The target is a metallopeptidase from Actinomycetes.

Target sequence: MGFSALEMWSTELGITVSVAPEPQNSDYESGLAQVEGHEWHVRTGRNTPSKPGAFVAFWQRGVGGQTQPFSDDGMNAGLLVFVRNDVRRGLFRFSAGHLAELGITAADGQPGKRGFRVYPSWCEGLNSQARAMQRAQSSAFEEY

Starting minibinder sequence: GFEEILELIFDLIRDFYRALRKAKQQGDDQKVSKTIEKYGDDFDDFFDELESEIEEFFESLLQ

The predicted pose of the binder on its target:
Amino acid sequence: MGFSALEMWSTELGITVSVAPEPQNSDYESGLAQVEGHEWHVRTGRNTPSKPGAFVAFWQRGVGGQTQPFSDDGMNAGLLVFVRNDVRRGLFRFSAGHLAELGITAADGQPGKRGFRVYPSWCEGLNSQARAMQRAQSSAFEEY
Amino acid sequence: GFEEILELIFDLIRDFYRALRKAKQQGDDQKVSKTIEKYGDDFDDFFDELESEIEEFFESLLQ
């Protein structure tokens, strides 16, 4: 399985990373990466032609084999989401706490999500809901 | 893949039904409305992904 975005990013930063594929979400280059002594989930977002931003699947198998969101209490360091358009590339580095704040991981009173949209800084013309989400994600985002 | 996205949609339907039924049993009209909105967004996203997989499948047949 390829992790071309992670490999490009780590090469440009001059850091050594190791990554193992995850069995689910493979259309999103899913993996578990060791980055500077911490373990991160990794995904590459898929651009959607009809919508701004990129979609990310982020789910696990439950004990009955069903799909379910990840839980907050079992989360590693967080989630790295690589995004690009034709000319630009970027990375969201969502800590476990940030994922919980965004309602992505499951906890008491919060069911979590199996996937979500990310809005890189280059997304323009967003409606008010998407713009609010872009702002909520912006502290995690960097271009490289 | 295609099968994985269908699986996600069916699990979303199950979760939606359960959440909606619970909110109605509690008589919480705001929770009902929020549940419809939340799962509506999720369905929209995963139906877009399903459409992309179908388009990719048809493209592969034309080559």

Every structure and every effect on binding described here is computed, not measured.

Does E7W+L8Y+D44Y make the starting binder's association with the target less stable? Yes, it is predicted to be far less stable, and the mutant cannot be placed reliably on the target. In the starting design, binder E7 forms a salt bridge with target R61, L8 lies against target W59, T67 and R114, and D44 pairs with target K51. The aromatic replacements remove both charges and may crowd the space around L8, though their effects cannot be separated. The starting design remains the parent, the best design so far and the basis of the next mutant.

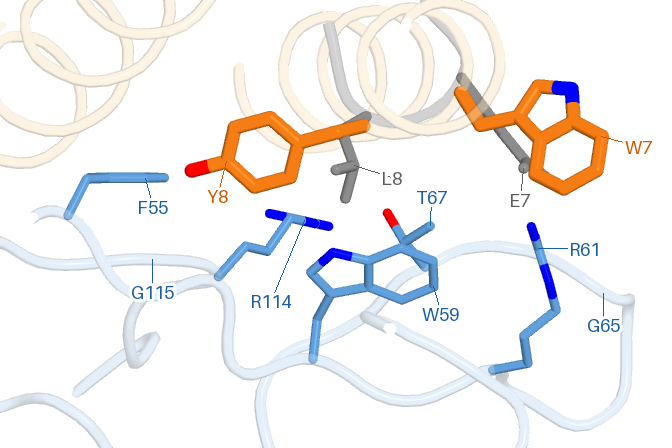
Binder L8Y and E7W near target W59, R61, T67 and R114, with old side chains gray, new ones orange and target residues blue. Throughout, dashed lines are the polar contacts of just the one model drawn; some don't hold up in repeat predictions, and the text doesn't count them.

How does D44N alter the interaction with the target? The predicted interaction is about the same, so the parent stays. Asparagine keeps the shape of binder D44 but lacks its charge, and the salt bridge with target K51 disappears. Binder D45 and D48 also pair with that lysine in the parent, which may make this bridge dispensable.

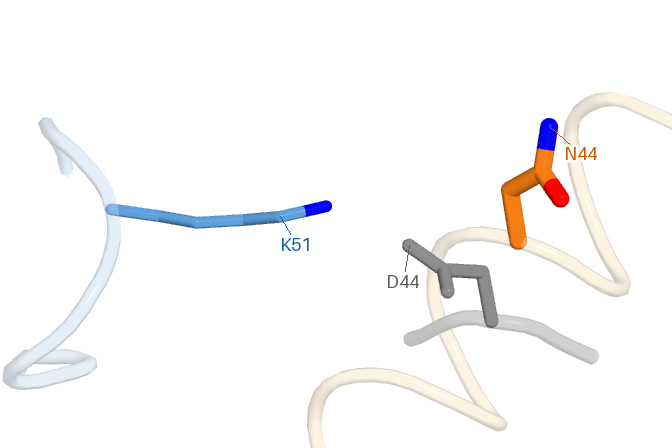
Binder D44N beside target K51.

Is E7L+L12K+K38E worse at binding than the parent? Yes, it is predicted to be worse and is dropped. On the binder's first helix, L7 cannot keep the salt bridge to target R61, and K12 brings a positive charge near target R114, which leucine only grazed. On the second helix, E38 removes a positive charge from the vicinity of target K113 but finds no lasting partner. The changes on the first helix plausibly outweigh that relief, although neither is tested alone.

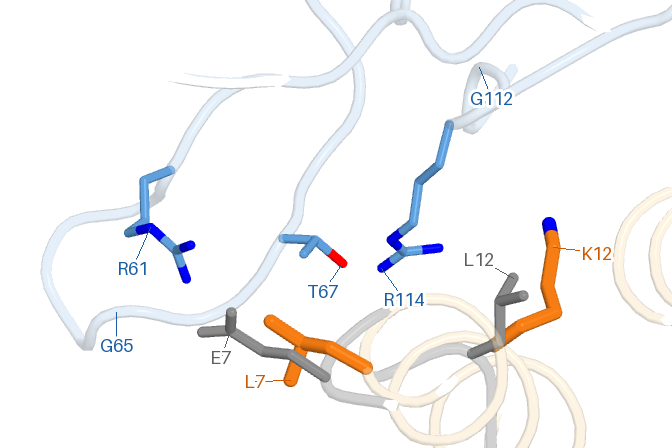
Binder E7L and L12K near target R61, T67 and R114.

What binding outcome is expected for G1F? Binding is likely impaired, and the parent is kept. At the binder's N-terminus, G1 makes a backbone hydrogen bond to target D27, whereas F1 only brushes that residue. An acidic loop residue offers little to an aromatic ring, so the mutant appears to give up a polar contact for no return.

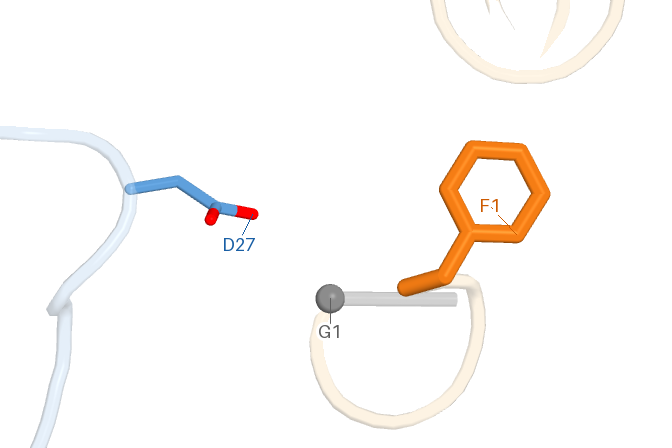
Binder G1F beside target D27.

Does E7D+D42S+E49K destabilize the complex? Yes, the predicted association is far weaker, with no dependable binding arrangement, and the mutant is discarded. In the parent, binder E7, D42 and E49 form salt bridges with target R61, K113 and R46, respectively. The mutations shorten the first acid, neutralize the second and reverse the charge of the third. Together they probably spoil the match to this positively charged surface.

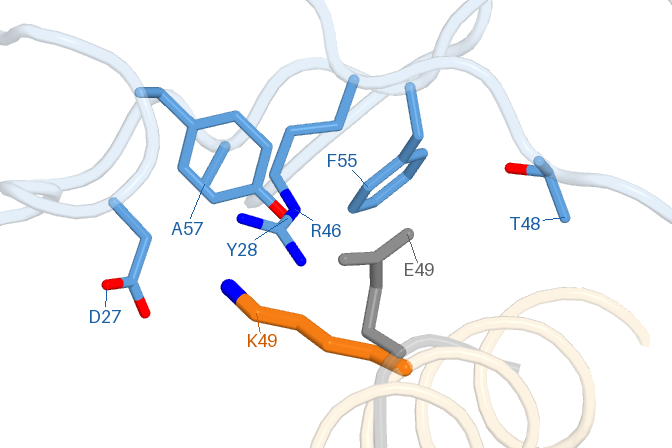
Binder E49K laid onto the parent's pose, near target Y28, R46, T48 and F55.

How does L12T change the interaction? The predicted interaction is enhanced, and this mutant becomes the parent. Binder L12 makes only glancing contact with target R114, but the smaller threonine has a hydroxyl that hydrogen-bonds to it. A polar partner seems to suit this arginine better than a loosely placed leucine. Elsewhere, binder E4 gains a hydrogen bond to target W59 while D45 loses contact with target K51 and F55, so the effect may not be purely local.

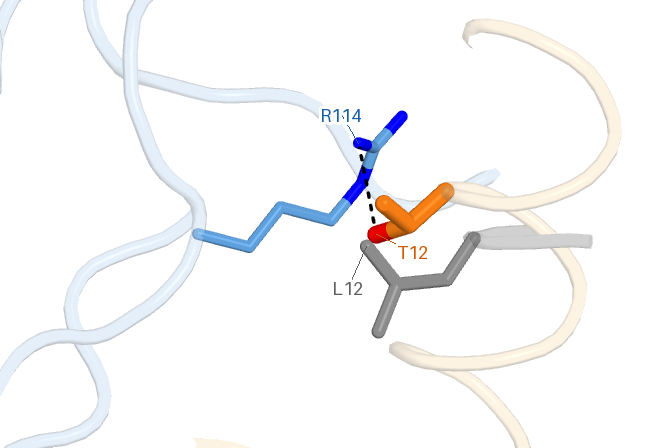
Binder L12T beside target R114.

Does E4N+D15W+E49Q bind less well than the new parent? Yes, it is predicted to be far worse, with no trustworthy placement on the target, and is not kept. In the parent, binder E4 rests against and hydrogen-bonds to target W59, while D15 and E49 form salt bridges with target R114 and R46. All three charges go, and a bulky ring arrives beside R114. Losing the D15 bridge is a plausible cause, but the combination does not isolate it.

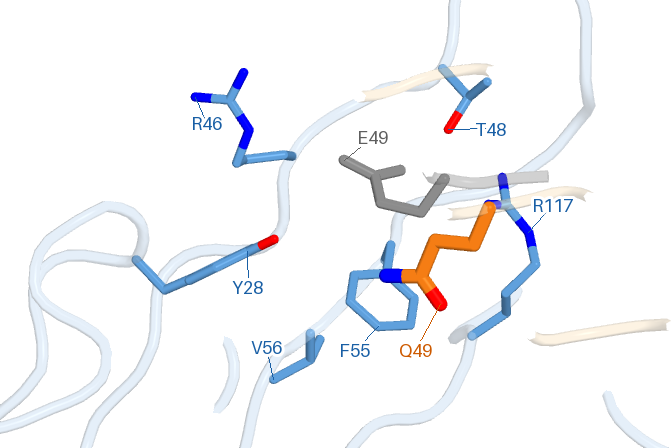
Binder E49Q laid onto the parent's pose, near target R46, T48 and F55.

What is expected of E4S+L8R+D11A relative to the parent? Binding is likely to be severely impaired, and the parent stands. The mutant has no convincing bound structure, so only the old contacts offer clues. Serine shortens the side chain that binder E4 lays against target W59, and alanine cannot make the hydrogen bonds of D11 to the backbone and side chain of target T67. Arginine at binder position 8 would also put a positive charge beside target R114, in a space that leucine fills without repulsion.

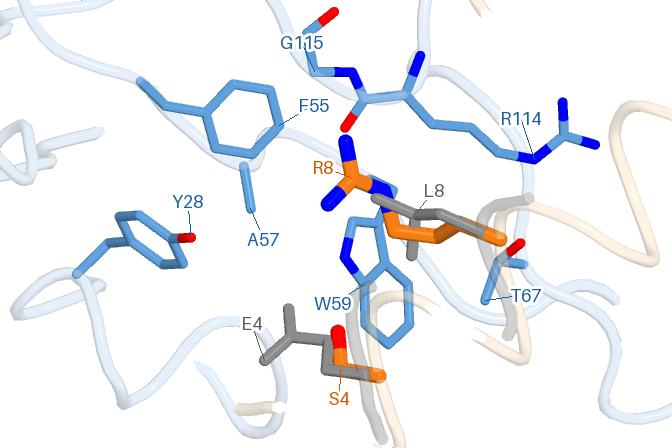
Binder E4S and L8R laid onto the parent's pose, near target W59, T67 and R114.

Does E49V make the association less stable? No, it is predicted to become more stable, and the mutation joins L12T in the parent. Binder E49 forms a salt bridge with target R46, hydrogen-bonds to target T48 and lies against target F55. Valine keeps only the F55 contact, while binder D44 and D45 regain salt bridges with target K51. A compact nonpolar group probably suits the F55 ring better than a carboxylate, which is costly to strip of water. The earlier mutants containing E49K or E49Q therefore do not show that this position needs an acid.

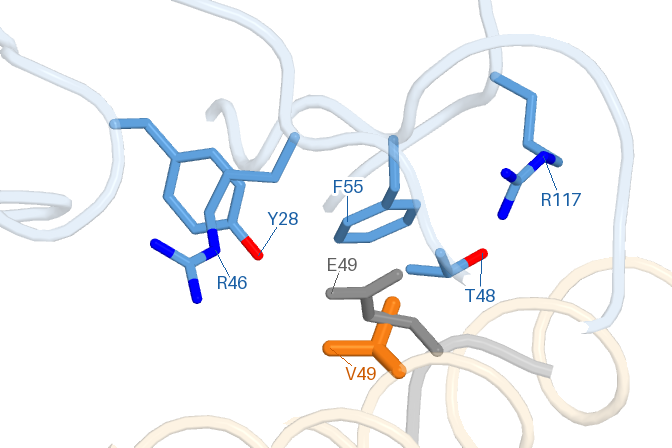
Binder E49V near target R46, T48 and F55.

What does E7G+D11E+E56L do to the interaction? The predicted interaction is greatly diminished, and the mutant is set aside. Binder E11 keeps the hydrogen bonds to target T67 and also reaches target Q66. However, G7 loses the salt bridge to target R61, and L56 loses the one to target R46. Those losses, along with glycine's tendency to loosen a helix, could explain the drop, but no single mutation can be blamed.

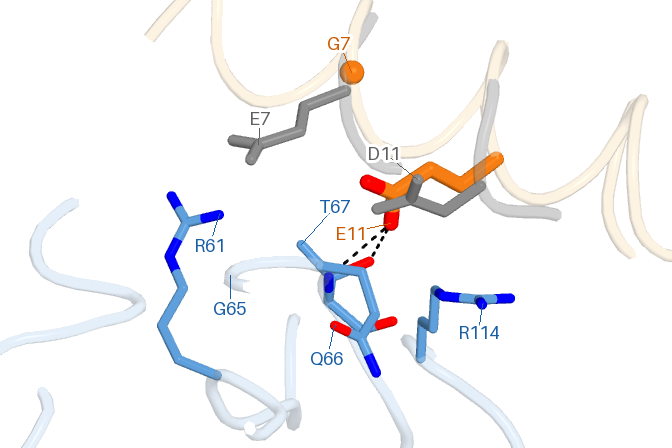
Binder D11E and E7G near target R61, Q66 and T67.

Is F46D a poorer binder than the parent? Yes, its predicted binding is far poorer, so phenylalanine stays. Binder F46 sits against target F55, which the short, charged aspartate scarcely reaches. Binder L8, on the other helix, also loses its contacts with target W59 and T67. This suggests that the ring both covers a hydrophobic patch and helps seat the two helices. Even with target R114 nearby, an acid is a poor substitute.

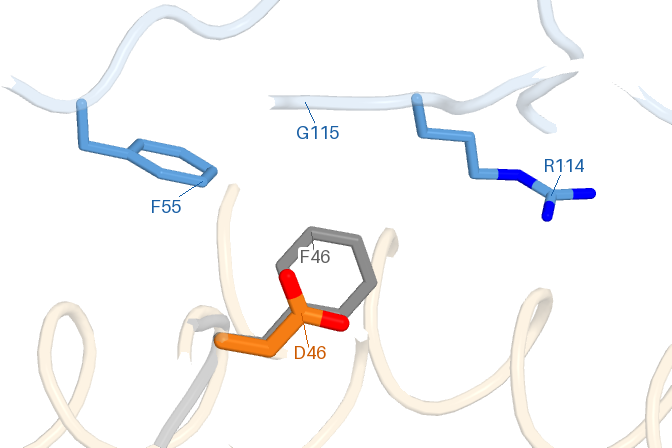
Binder F46D near target F55, R114 and G115.

What outcome is expected for S52F? Binding is likely comparable, and the parent is unchanged. Binder S52 touches target T48, and phenylalanine extends that contact to target P49. Binder F46 regains contact with target R114, but E56 loses its salt bridge with target R46. The loop accommodates the ring, and the gains and losses may simply cancel.

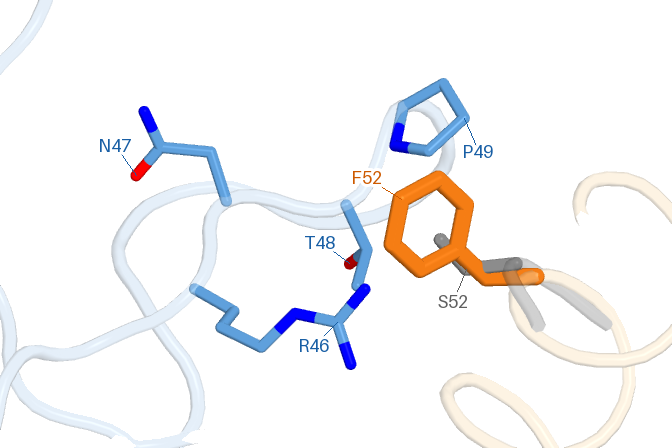
Binder S52F beside target T48 and P49.

Does E4M+F43L+S52F weaken the association? No, the complex is predicted to be more stable, and all three mutations pass into the parent alongside L12T and E49V. Binder E4 touches target W59 but holds a negative charge near target D27. Methionine removes that repulsion and nestles against target Y28, A57 and W59. F52 again covers target T48 and P49, while binder position 43 has no persistent target contact before or after. Since S52F alone changes little, E4M is the most plausible source of the gain, though a contribution from F43L or the combination cannot be excluded.

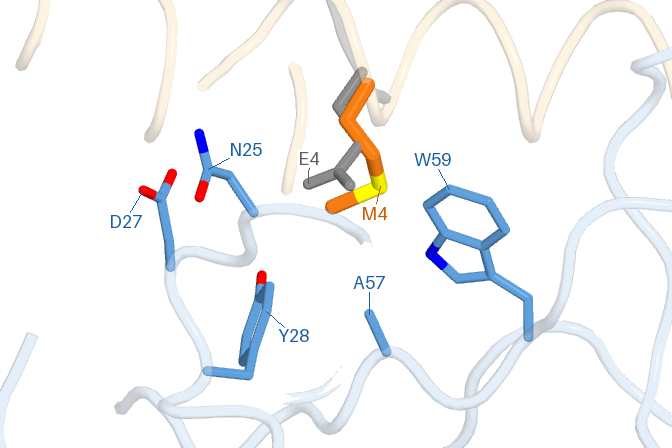
Binder E4M near target D27, Y28, A57 and W59.

How does D42Q+F46L+S60A affect the interaction? The predicted interaction is diminished, and the mutant is not carried forward. Binder Q42 still touches target K113 but cannot form the salt bridge that aspartate makes. L46 keeps contact with target F55, yet no longer reaches target R114 and G115 as phenylalanine does. Binder position 60 stays off the interface, so the lost charge and the smaller hydrophobic side chain are the likelier causes.

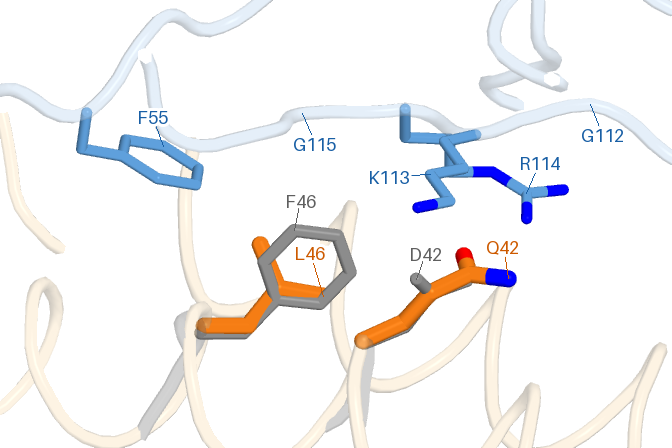
Binder F46L and D42Q near target F55, K113, R114 and G115.

Is D42Q alone worse at binding than the parent? Yes, it is predicted to be worse, and D42 is retained. Glutamine lies against target K113 and gains a hydrogen bond to the backbone of target R114. The salt bridge is gone, however, as is the hydrogen bond from binder K38 to the backbone of target G112. This loop seems to prefer a charged partner at binder position 42. Because D42Q is enough to lower predicted binding, the cost of F46L in the previous mutant remains uncertain.

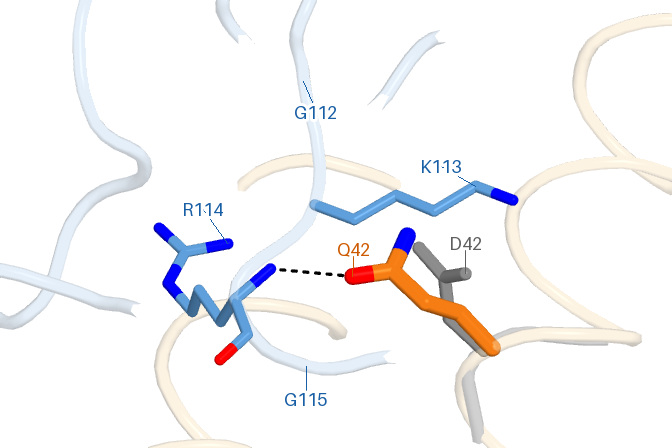
Binder D42Q near target G112, K113 and R114.

What is the expected outcome of D45L? Binding is likely about equal to the parent's, and the mutation is not adopted. Binder D45 pairs with target K51 and rests against target F55 and R117. Leucine gives up the salt bridge but keeps the other contacts and adds target F116. Binder D48 takes over from D44 and D45 in pairing with K51. Extra nonpolar contact and this rearrangement may compensate for the missing charge.

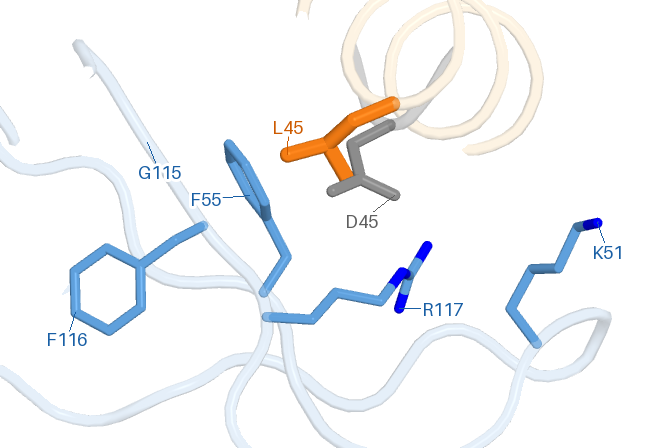
Binder D45L near target K51, F55, F116 and R117.

Does S60A make the complex less stable? No, predicted stability is about the same, and the parent keeps its serine. Near the end of the binder's second helix, neither side chain makes a sustained contact with the target. Alanine generally favors helices, but that brings no evident benefit here.

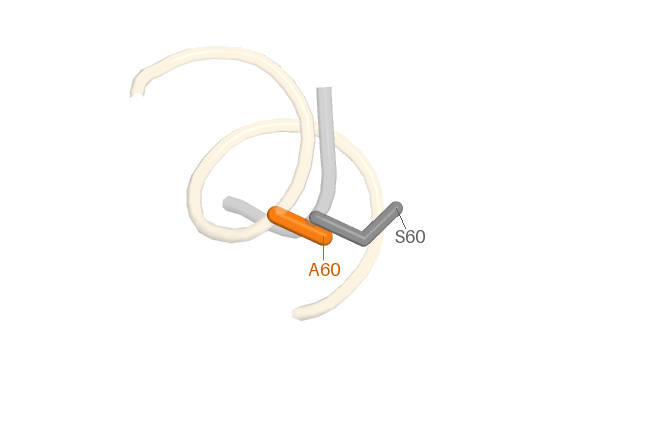
Binder S60A, with no target residue close enough to be drawn.

How does D45P alter the interaction? The predicted interaction is sharply diminished, and the mutant is rejected. Binder P45 still touches target F55 and R117 but loses the salt bridge to target K51. Leucine loses that bridge with little consequence, so the backbone is the more likely explanation. Proline lacks the amide hydrogen needed within a helix and probably distorts the second one. Consistent with a wider shift, binder M4, K38 and D44 lose contacts with target Y28, G112 and K51, respectively.

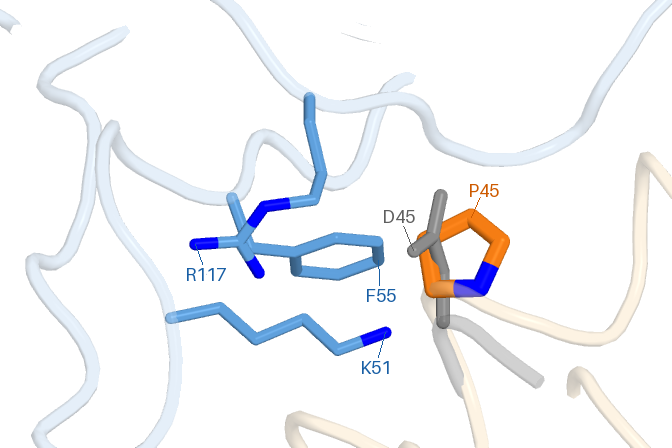
Binder D45P near target K51, F55 and R117.

Is Y39G worse at binding than the parent? Yes, it is predicted to be worse and is dropped. Binder Y39 only skims target P111, so the direct loss explains little. However, binder T12 also loses its hydrogen bond to target R114. Replacing a large side chain with flexible glycine may loosen the second helix or its support for the first.

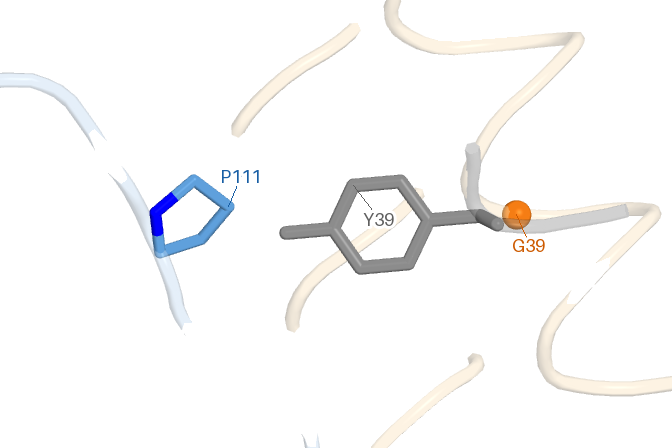
Binder Y39G beside target P111.

The best design overall carries E4M+L12T+F43L+E49V+S52F. It has a confidently modelled interface and is predicted to bind far better than the starting design.

Final sequence: GFEMILELIFDTIRDFYRALRKAKQQGDDQKVSKTIEKYGDDLDDFFDVLEFEIEEFFESLLQ

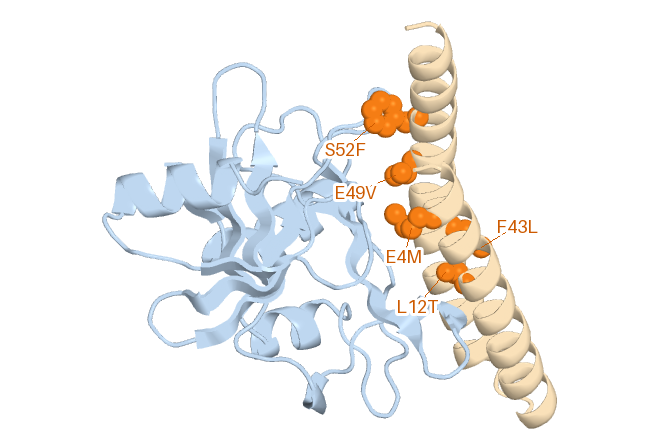
The final complex, with the target pale blue, the binder pale orange and the side chains that differ from the start shown as orange spheres.

Against this target, the predictions favor hydrophobic side chains over the strand residues F55, A57 and W59, with polar and acidic groups around them. On the binder, that means phenylalanine at 46 and valine at 49 against target F55. Methionine at 4 and leucine at 8 suit target W59, although both are judged only from combined mutants.

Among the binder's polar positions, the clearest evidence supports threonine at 12 for target R114 and aspartate at 42 for target K113, along with keeping G1 beside target D27. Binder E7, D11, D15 and E56 engage target R61, T67, R114 and R46, respectively. Every mutant that changes one of them has poorer predicted binding, but none changes it alone. There is more freedom at binder positions 44, 45, 52 and 60, which tolerate asparagine, leucine, phenylalanine and alanine, respectively.

The predictions argue against aspartate in place of binder F46, proline at 45 and glycine at 39, and more tentatively against positive charges facing the target's arginines. They favor acids that meet a basic partner and nonpolar side chains that meet the aromatic patch, all carried on intact helices.